# Substitutions in a minibinder against ribonuclease M5

The target is ribonuclease M5 from Eubacteriales Family XIII. Incertae Sedis, and the sequence used may be a single domain of it.

Target sequence: MVKAEANKAVDKLHIREAIVVEGRDDVDAVSKACDALIIATHGFGITGDTWALIEKAYDELGIIIMTDPDYSGEEIRRRLTAKFPNALHAYMPRSEAIRAGDIGVENAAPEAIRMALSKVHGISESSGRAAITMADLTELKLVGYVGSSTLRESVGAELGIGCGNGKAFLRKLNGFGISRADLEQVVTHL

Starting binder, 64 residues: MSGLSPAMRRRARRLIREMRRAIRAAGGRRRRVLRYALREFRYHAENGLATLRIVRFYRRVAAD

Backbone model:
Amino acid sequence: MVKAEANKAVDKLHIREAIVVEGRDDVDAVSKACDALIIATHGFGITGDTWALIEKAYDELGIIIMTDPDYSGEEIRRRLTAKFPNALHAYMPRSEAIRAGDIGVENAAPEAIRMALSKVHGISESSGRAAITMADLTELKLVGYVGSSTLRESVGAELGIGCGNGKAFLRKLNGFGISRADLEQVVTHL
Amino acid sequence: MSGLSPAMRRRARRLIREMRRAIRAAGGRRRRVLRYALREFRYHAENGLATLRIVRFYRRVAAD
Repeated sequence: MVKAEANKAVDKLHIREAIVVEGRDDVDAVSKACDALIIATHGFGITGDTWALIEKAYDELGIIIMTDPDYSGEEIRRRLTAKFPNALHAYMPRSEAIRAGDIGVENAAPEAIRMALSKVHGISESSGRAAITMADLTELKLVGYVGSSTLRESVGAELGIGCGNGKAFLRKLNGFGISRADLEQVVTHL
Repeated sequence: MSGLSPAMRRRARRLIREMRRAIRAAGGRRRRVLRYALREFRYHAENGLATLRIVRFYRRVAAD
């Protein structure tokens, strides 16, 4: 963690990587939480010029993708990941990004933004031997039980990996290299 | 450029001049990318968000 100290309300977090967000309001919100280069995609329709600027940042600094915790934001994340496989991922929990029914990173408090950035993940080259299975999720009641969706949201927020249905959640767990033991510990200590 | 220190304001104006020179020297796709980059940097400068790291990044964009 220690490159950036997000433990006090008055200090900004210093981030080496460029942070990719959706719009200018997100630029404003993230800039209040941390000292970093921030690049907006300006929505889903990312232009060739915007791609070129992000690519330059990726090559020089690396990038952290922090898009809205909704369908549109996850589609943007998917497109960015396809082009920049070593991108890091920060997930703003929906509960921190909602204001009067509106969802967006711009709605989050600076402290929530710093917390999400403290939990960034990169794509892991995990072996199949340690992979979490759907049976593991069932055993931990993350699928197939009343309340599984709420539990996935809580566990995903704690791990900083976002959420989704059972299959999407499984893919995120394995893609970010979360071990069964780490997953179980989070579930148990909720 | 309200919200920037005098020193940062000077750095931002210098960089804008450098980027404009790079735009005039470039053609095609590079020129379009540089014009876009200049607009993005100006947003940061005009809103008091420019930092030394941001200036350095865009200077490298212009030099590339």

The site on the target combines nonpolar residues such as L37 and L53 with H42 and the charged R24, D35, D49, K56 and E60. The binder meets it with helices 2 and 3. All structures and binding effects here are computed predictions, and none is an experimental measurement. Each variant makes one substitution in the baseline, the best design so far, and is compared with it.

## R29N

Annotation for the binder: R29N makes it bind worse in the prediction. In helix 2, R29 only grazes target G48, and asparagine holds no lasting contact. Binder R32 gains a salt bridge to target D49, while binder V33 stops packing against that residue. The cost may lie in this rearrangement, and R29 stays.

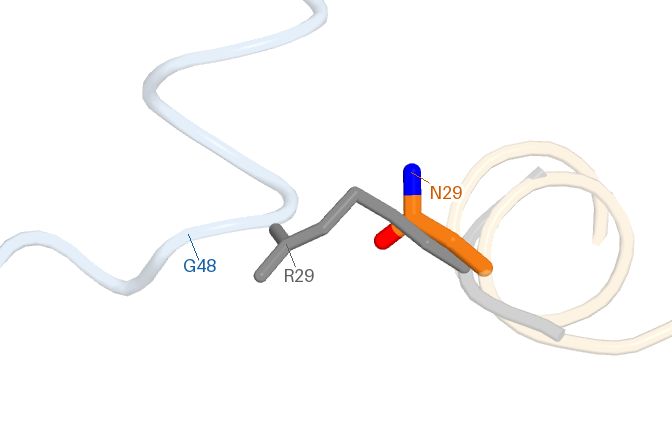
R29N near target G48, with the old side chain in gray, the new one in orange and the target in blue. These views use one predicted model apiece and draw its polar contacts as dashes; a bond that most other predictions lack is treated as absent in the text.

## E40Q

Logged E40Q. Predicted affinity for the target: greatly worsened. E40, in helix 2, forms a salt bridge with target R24 and a hydrogen bond with target H42. With glutamine, the binder cannot be placed reliably on the target. The two side chains are similar in size, which suggests that the negative charge matters. The baseline keeps E40.

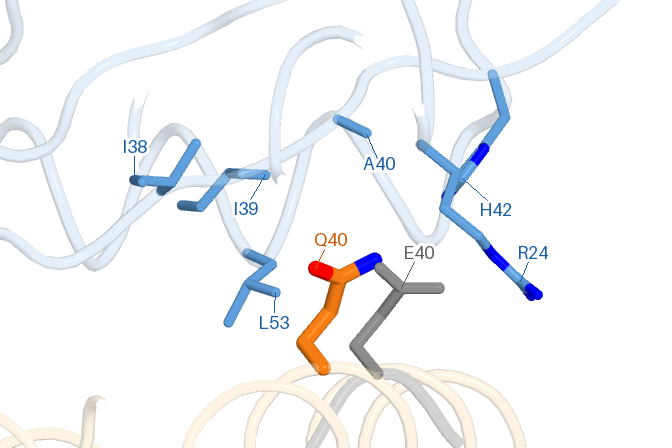
E40Q with target residues including R24, H42 and L53.

## I54M

If we introduce I54M, we expect looser binding. I54 in helix 3 rests against target L37, whereas methionine only brushes target A36 and L37. A flexible, unbranched chain probably fits this spot less snugly than isoleucine, so the baseline stands.

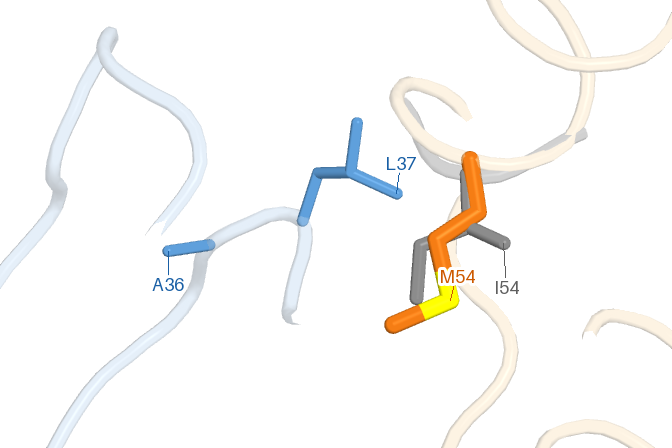
I54M beside target A36 and L37.

## R53E

The R53E substitution compromises predicted affinity. From helix 3, R53 hydrogen-bonds to the backbone of target loop residues I15 and D35, while glutamate finds no stable partner. It cannot donate hydrogen bonds to backbone carbonyls as arginine can, and target D35 may also repel it. R53 is retained.

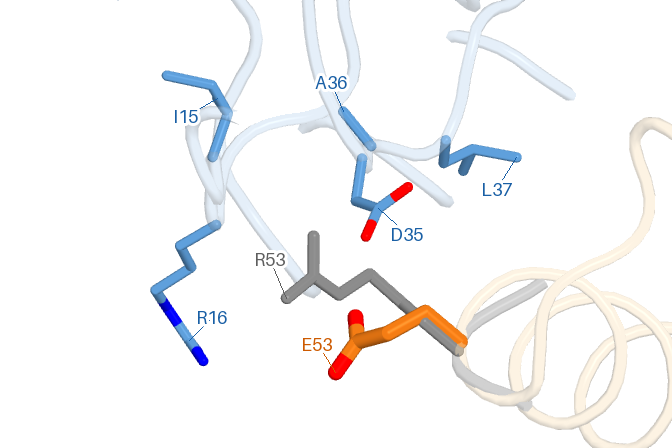
R53E with target I15, R16, D35, A36 and L37.

## I16Q

Annotation for I16Q: roughly affinity-neutral, as computed. Neither side chain at this helix 1 position keeps up a contact with the target, which may be why the change is tolerated. Elsewhere, binder R53 gains a salt bridge to target D35 without evident benefit. The substitution is not carried forward.

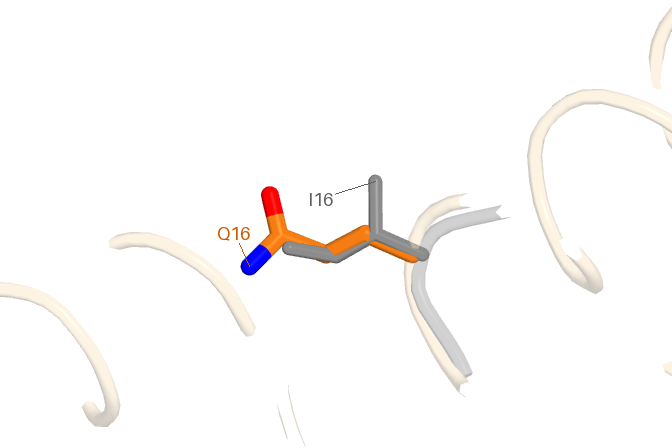
I16Q, with no target residue close enough to draw.

## F57R

F57R makes the binder's modelled binding far worse. F57 in helix 3 nestles among target L37, L53, K56 and A57, and the arginine variant has no dependable binding arrangement. Leucines, alanine and the carbon stem of a lysine offer a largely nonpolar surface, which likely suits an aromatic ring much better than a charged group. F57 stays.

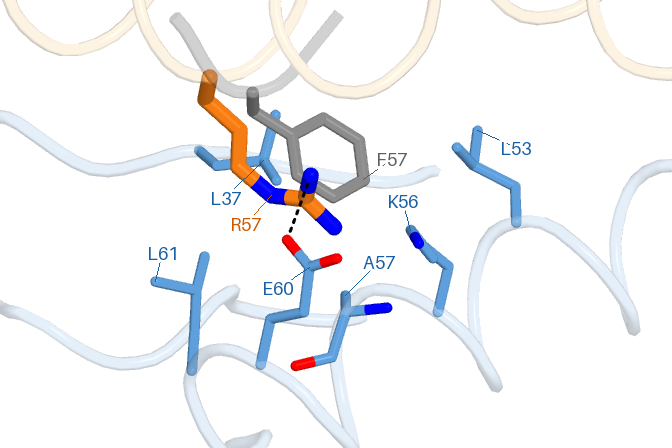
F57R among target residues including L37, L53, K56 and A57.

## V61Q

Logged V61Q. Computed affinity: sharply worsened. Valine and glutamine both lie against target K56 from helix 3, but in the variant, binder D64 sits close to the like-charged target E60. That repulsion, or the cost of shielding an amide from water, may contribute, though the contacts do not clearly explain so large a drop. V61 is kept.

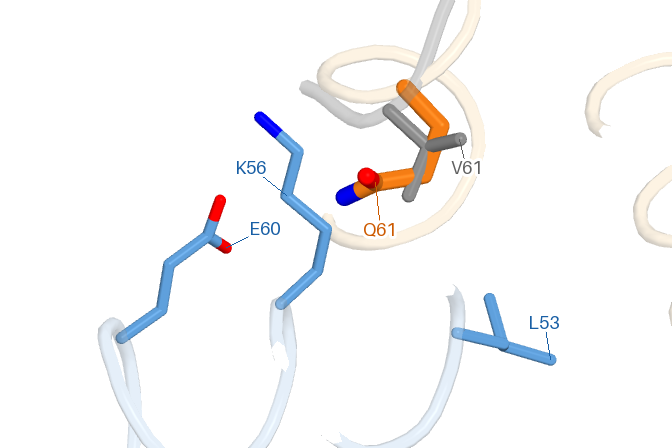
V61Q with target L53, K56 and E60.

## V33I

If we introduce V33I, the prediction is tighter binding. This helix 2 position packs against target D49 and A52 both before and after. Isoleucine keeps valine's branching and adds a carbon, so it plausibly fills the space more completely. The gain comes even though binder Y36 loses its hydrogen bond to target H42. This variant becomes the baseline.

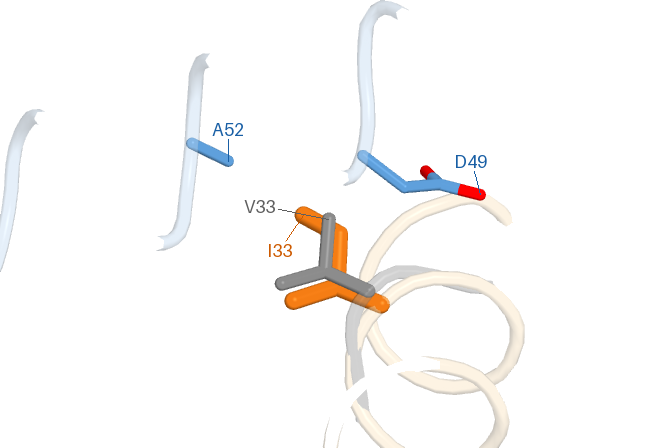
V33I beside target D49 and A52.

## I33T

The I33T substitution lowers expected affinity. Threonine trades isoleucine's packing against target D49 and A52 for a hydrogen bond to D49. That bond must compete with water and apparently does not repay the lost packing. Together with V33I, this suggests that the position favors nonpolar bulk. I33 remains.

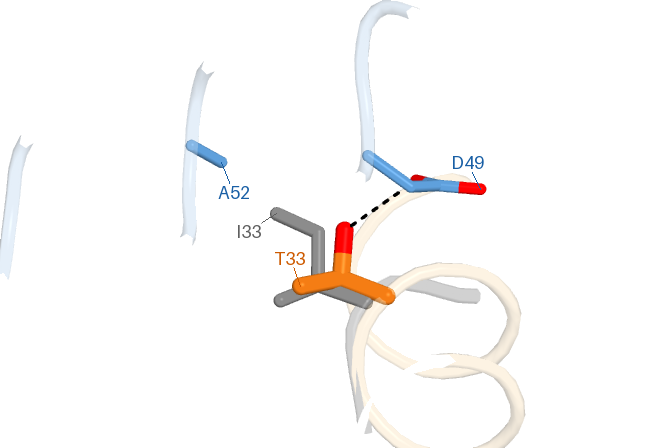
I33T beside target D49 and A52.

## E40D

Annotation for E40D: strongly affinity-reducing in the prediction. In this baseline, E40 pairs with target R24 and both hydrogen-bonds to and leans on target H42. Aspartate leaves the binder's placement uncertain. It keeps the charge but is one carbon shorter, so reach appears to matter as well. The variant is set aside.

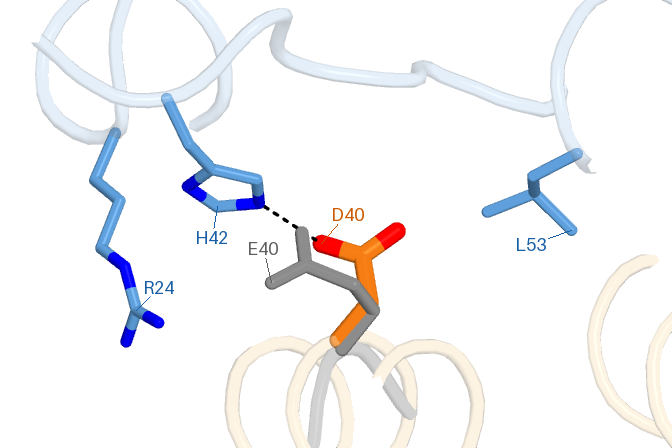
E40D with target R24, H42 and L53.

## E40S

Annotation for the binder: E40S is predicted to make it bind far worse. No trustworthy complex emerges with serine, which has neither the charge nor the length that glutamate brings to target R24 and H42. All three replacements are consistent with a need for both properties, and E40 stays.

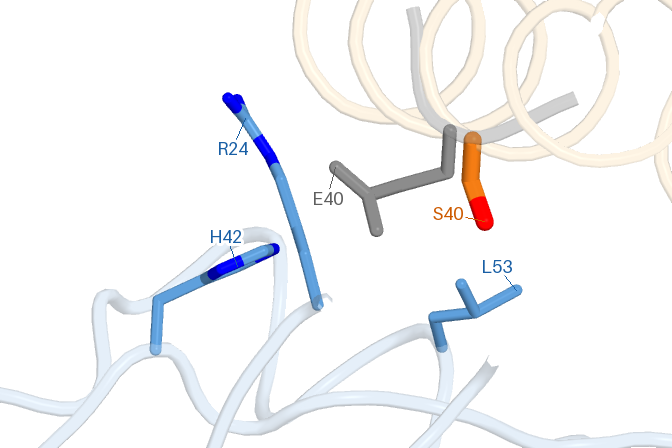
E40S with target R24, H42 and L53.

## R39E

Logged R39E. Modelled affinity: worsened. Arginine and glutamate alike make only glancing contact with target R24 from helix 2, so the reversed charge earns no salt bridge. Binder Y36 regains its hydrogen bond to target H42, while binder E40 stops packing against that histidine. The effect may be indirect, through the neighboring E40. The baseline is unchanged.

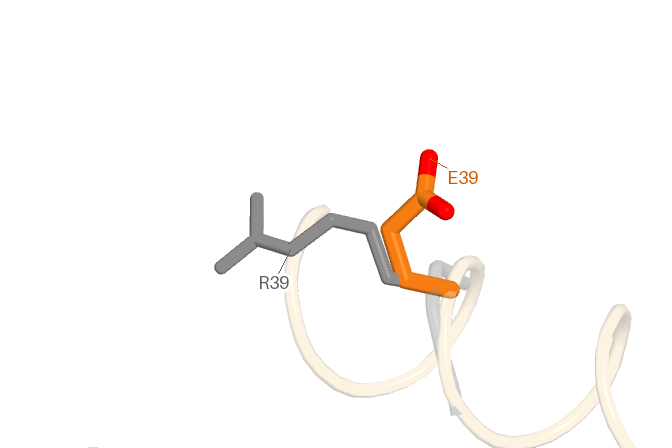
R39E, with no target residue near enough to be shown.

## I54M with I33 present

If we introduce I54M into the baseline carrying I33, we expect much looser binding. This time methionine packs against target L37 just as isoleucine does, so the contacts leave the loss unexplained. Methionine fares worse in both backgrounds, which hints that isoleucine's compact, branched shape is what counts. I54 is retained.

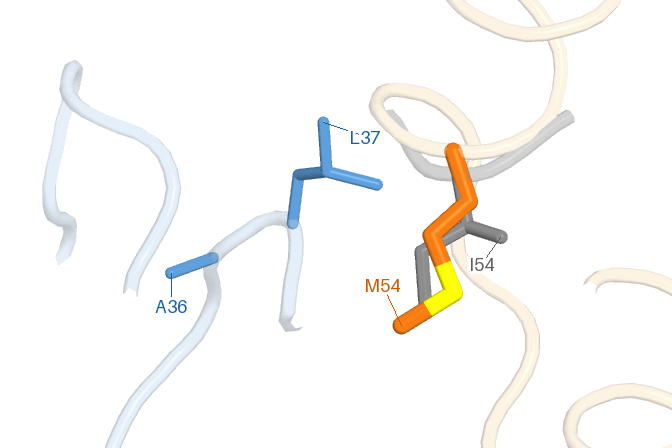
I54M next to target A36 and L37.

## F57N

The F57N substitution severely compromises computed affinity. Without the ring lying against target L37, L53, K56 and A57, the binder has no well-defined position on the target. A small neutral amide now joins the long, charged arginine in faring poorly, so the likely common cause is the loss of a broad hydrophobic face. F57 remains.

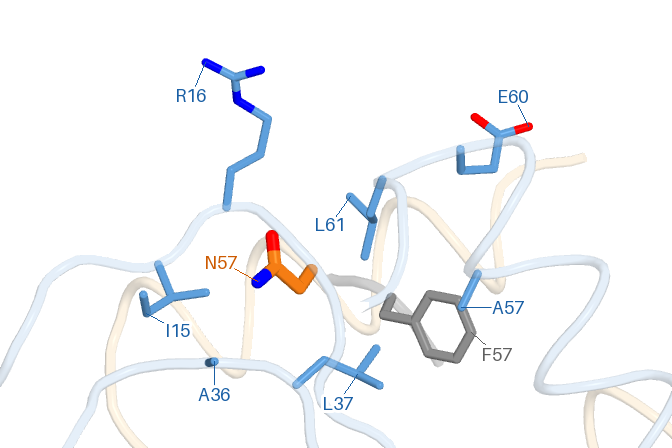
F57N among target residues including L37, A57, E60 and L61.

## Y43W

Annotation for Y43W: predicted to be affinity-enhancing. In helix 2, Y43 lies against target R24 and hydrogen-bonds to target D28. Tryptophan gives up that bond, keeps the R24 contact and extends onto target V27. The larger ring probably covers enough extra nonpolar surface to outweigh the lost bond. The variant, with both I33 and W43, becomes the baseline.

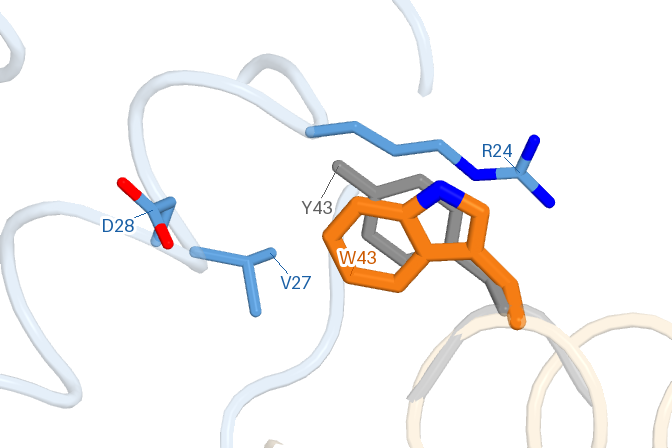
Y43W with target R24, V27 and D28.

## R39L

R39L makes the binder bind far worse in the prediction. Leucine, like arginine, only skims target R24, and the contacts offer no explanation. Since an acidic and a nonpolar replacement both lose ground, arginine may serve the binder's own structure or charge balance. R39 is kept.

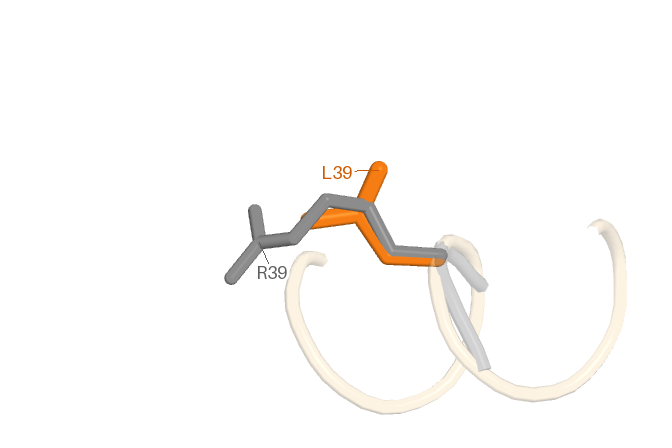
R39L, with no target residue within drawing distance.

## Y58R

Logged Y58R. Expected affinity: much worsened. Y58 in helix 3 presses against target L53, whereas the arginine variant yields no reliable bound structure. Binder Y36 and F57 also touch that leucine, so a charge here may disrupt a shared aromatic cover over it. The baseline keeps Y58.

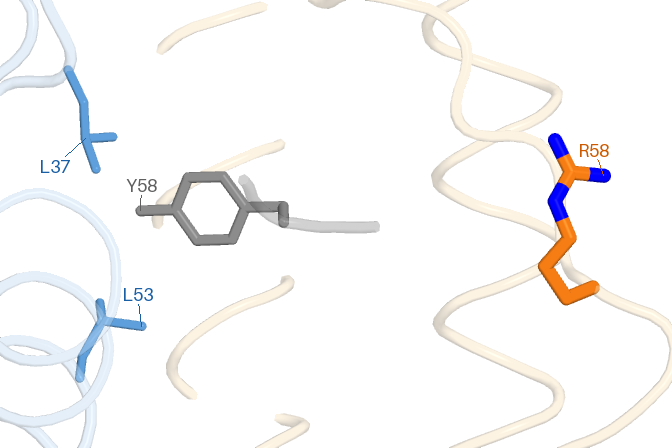
Y58R laid onto the earlier design's pose, with target L37 and L53.

## The design with V33I and Y43W

The best design overall carries V33I and Y43W. It is predicted to bind far better than the starting binder, and its interface is modelled with confidence.

Final sequence: MSGLSPAMRRRARRLIREMRRAIRAAGGRRRRILRYALREFRWHAENGLATLRIVRFYRRVAAD

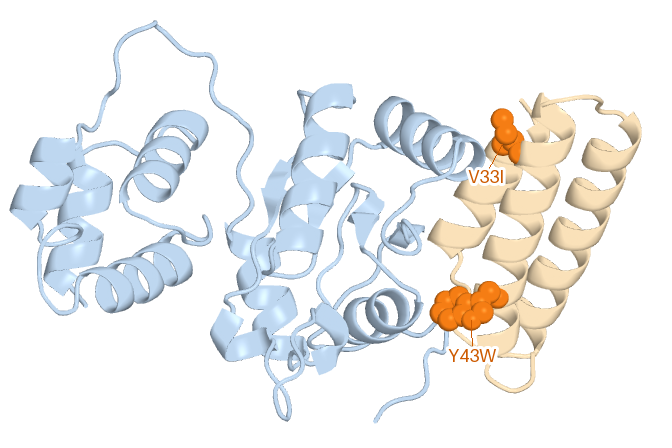
The whole final complex, with the target in pale blue, the binder in pale orange and the side chains that differ from the start as orange spheres.

## What this target wants from a binder

The predictions favor a nonpolar center over target L37 and L53, with aromatic rings at binder positions 57 and 58 and a branched isoleucine at 54, flanked by valine at 61 against target K56. They also favor somewhat larger hydrophobic side chains at two places on helix 2: isoleucine at 33 against target D49 and A52, and tryptophan at 43 across target R24 and V27.

The preferred polar anchors are specific. Binder position 40 calls for glutamate, apparently for both its charge and its reach toward target R24 and H42. Position 53 favors arginine, which in the final complex bonds to the backbone of target I15 and D35 and forms a salt bridge with D35. In that complex, binder Y36 also hydrogen-bonds to target H42 and T50, and binder R60 and D64 pair with target E60 and K56 respectively, though no variant tests these positions.

The predictions argue against polar or charged replacements at binder positions 33, 57, 58 and 61, methionine at 54, a shorter or neutral side chain at 40, and charge reversal at 53. They also favor keeping binder R29 and R39, a reminder that a residue with little target contact is not necessarily free to change.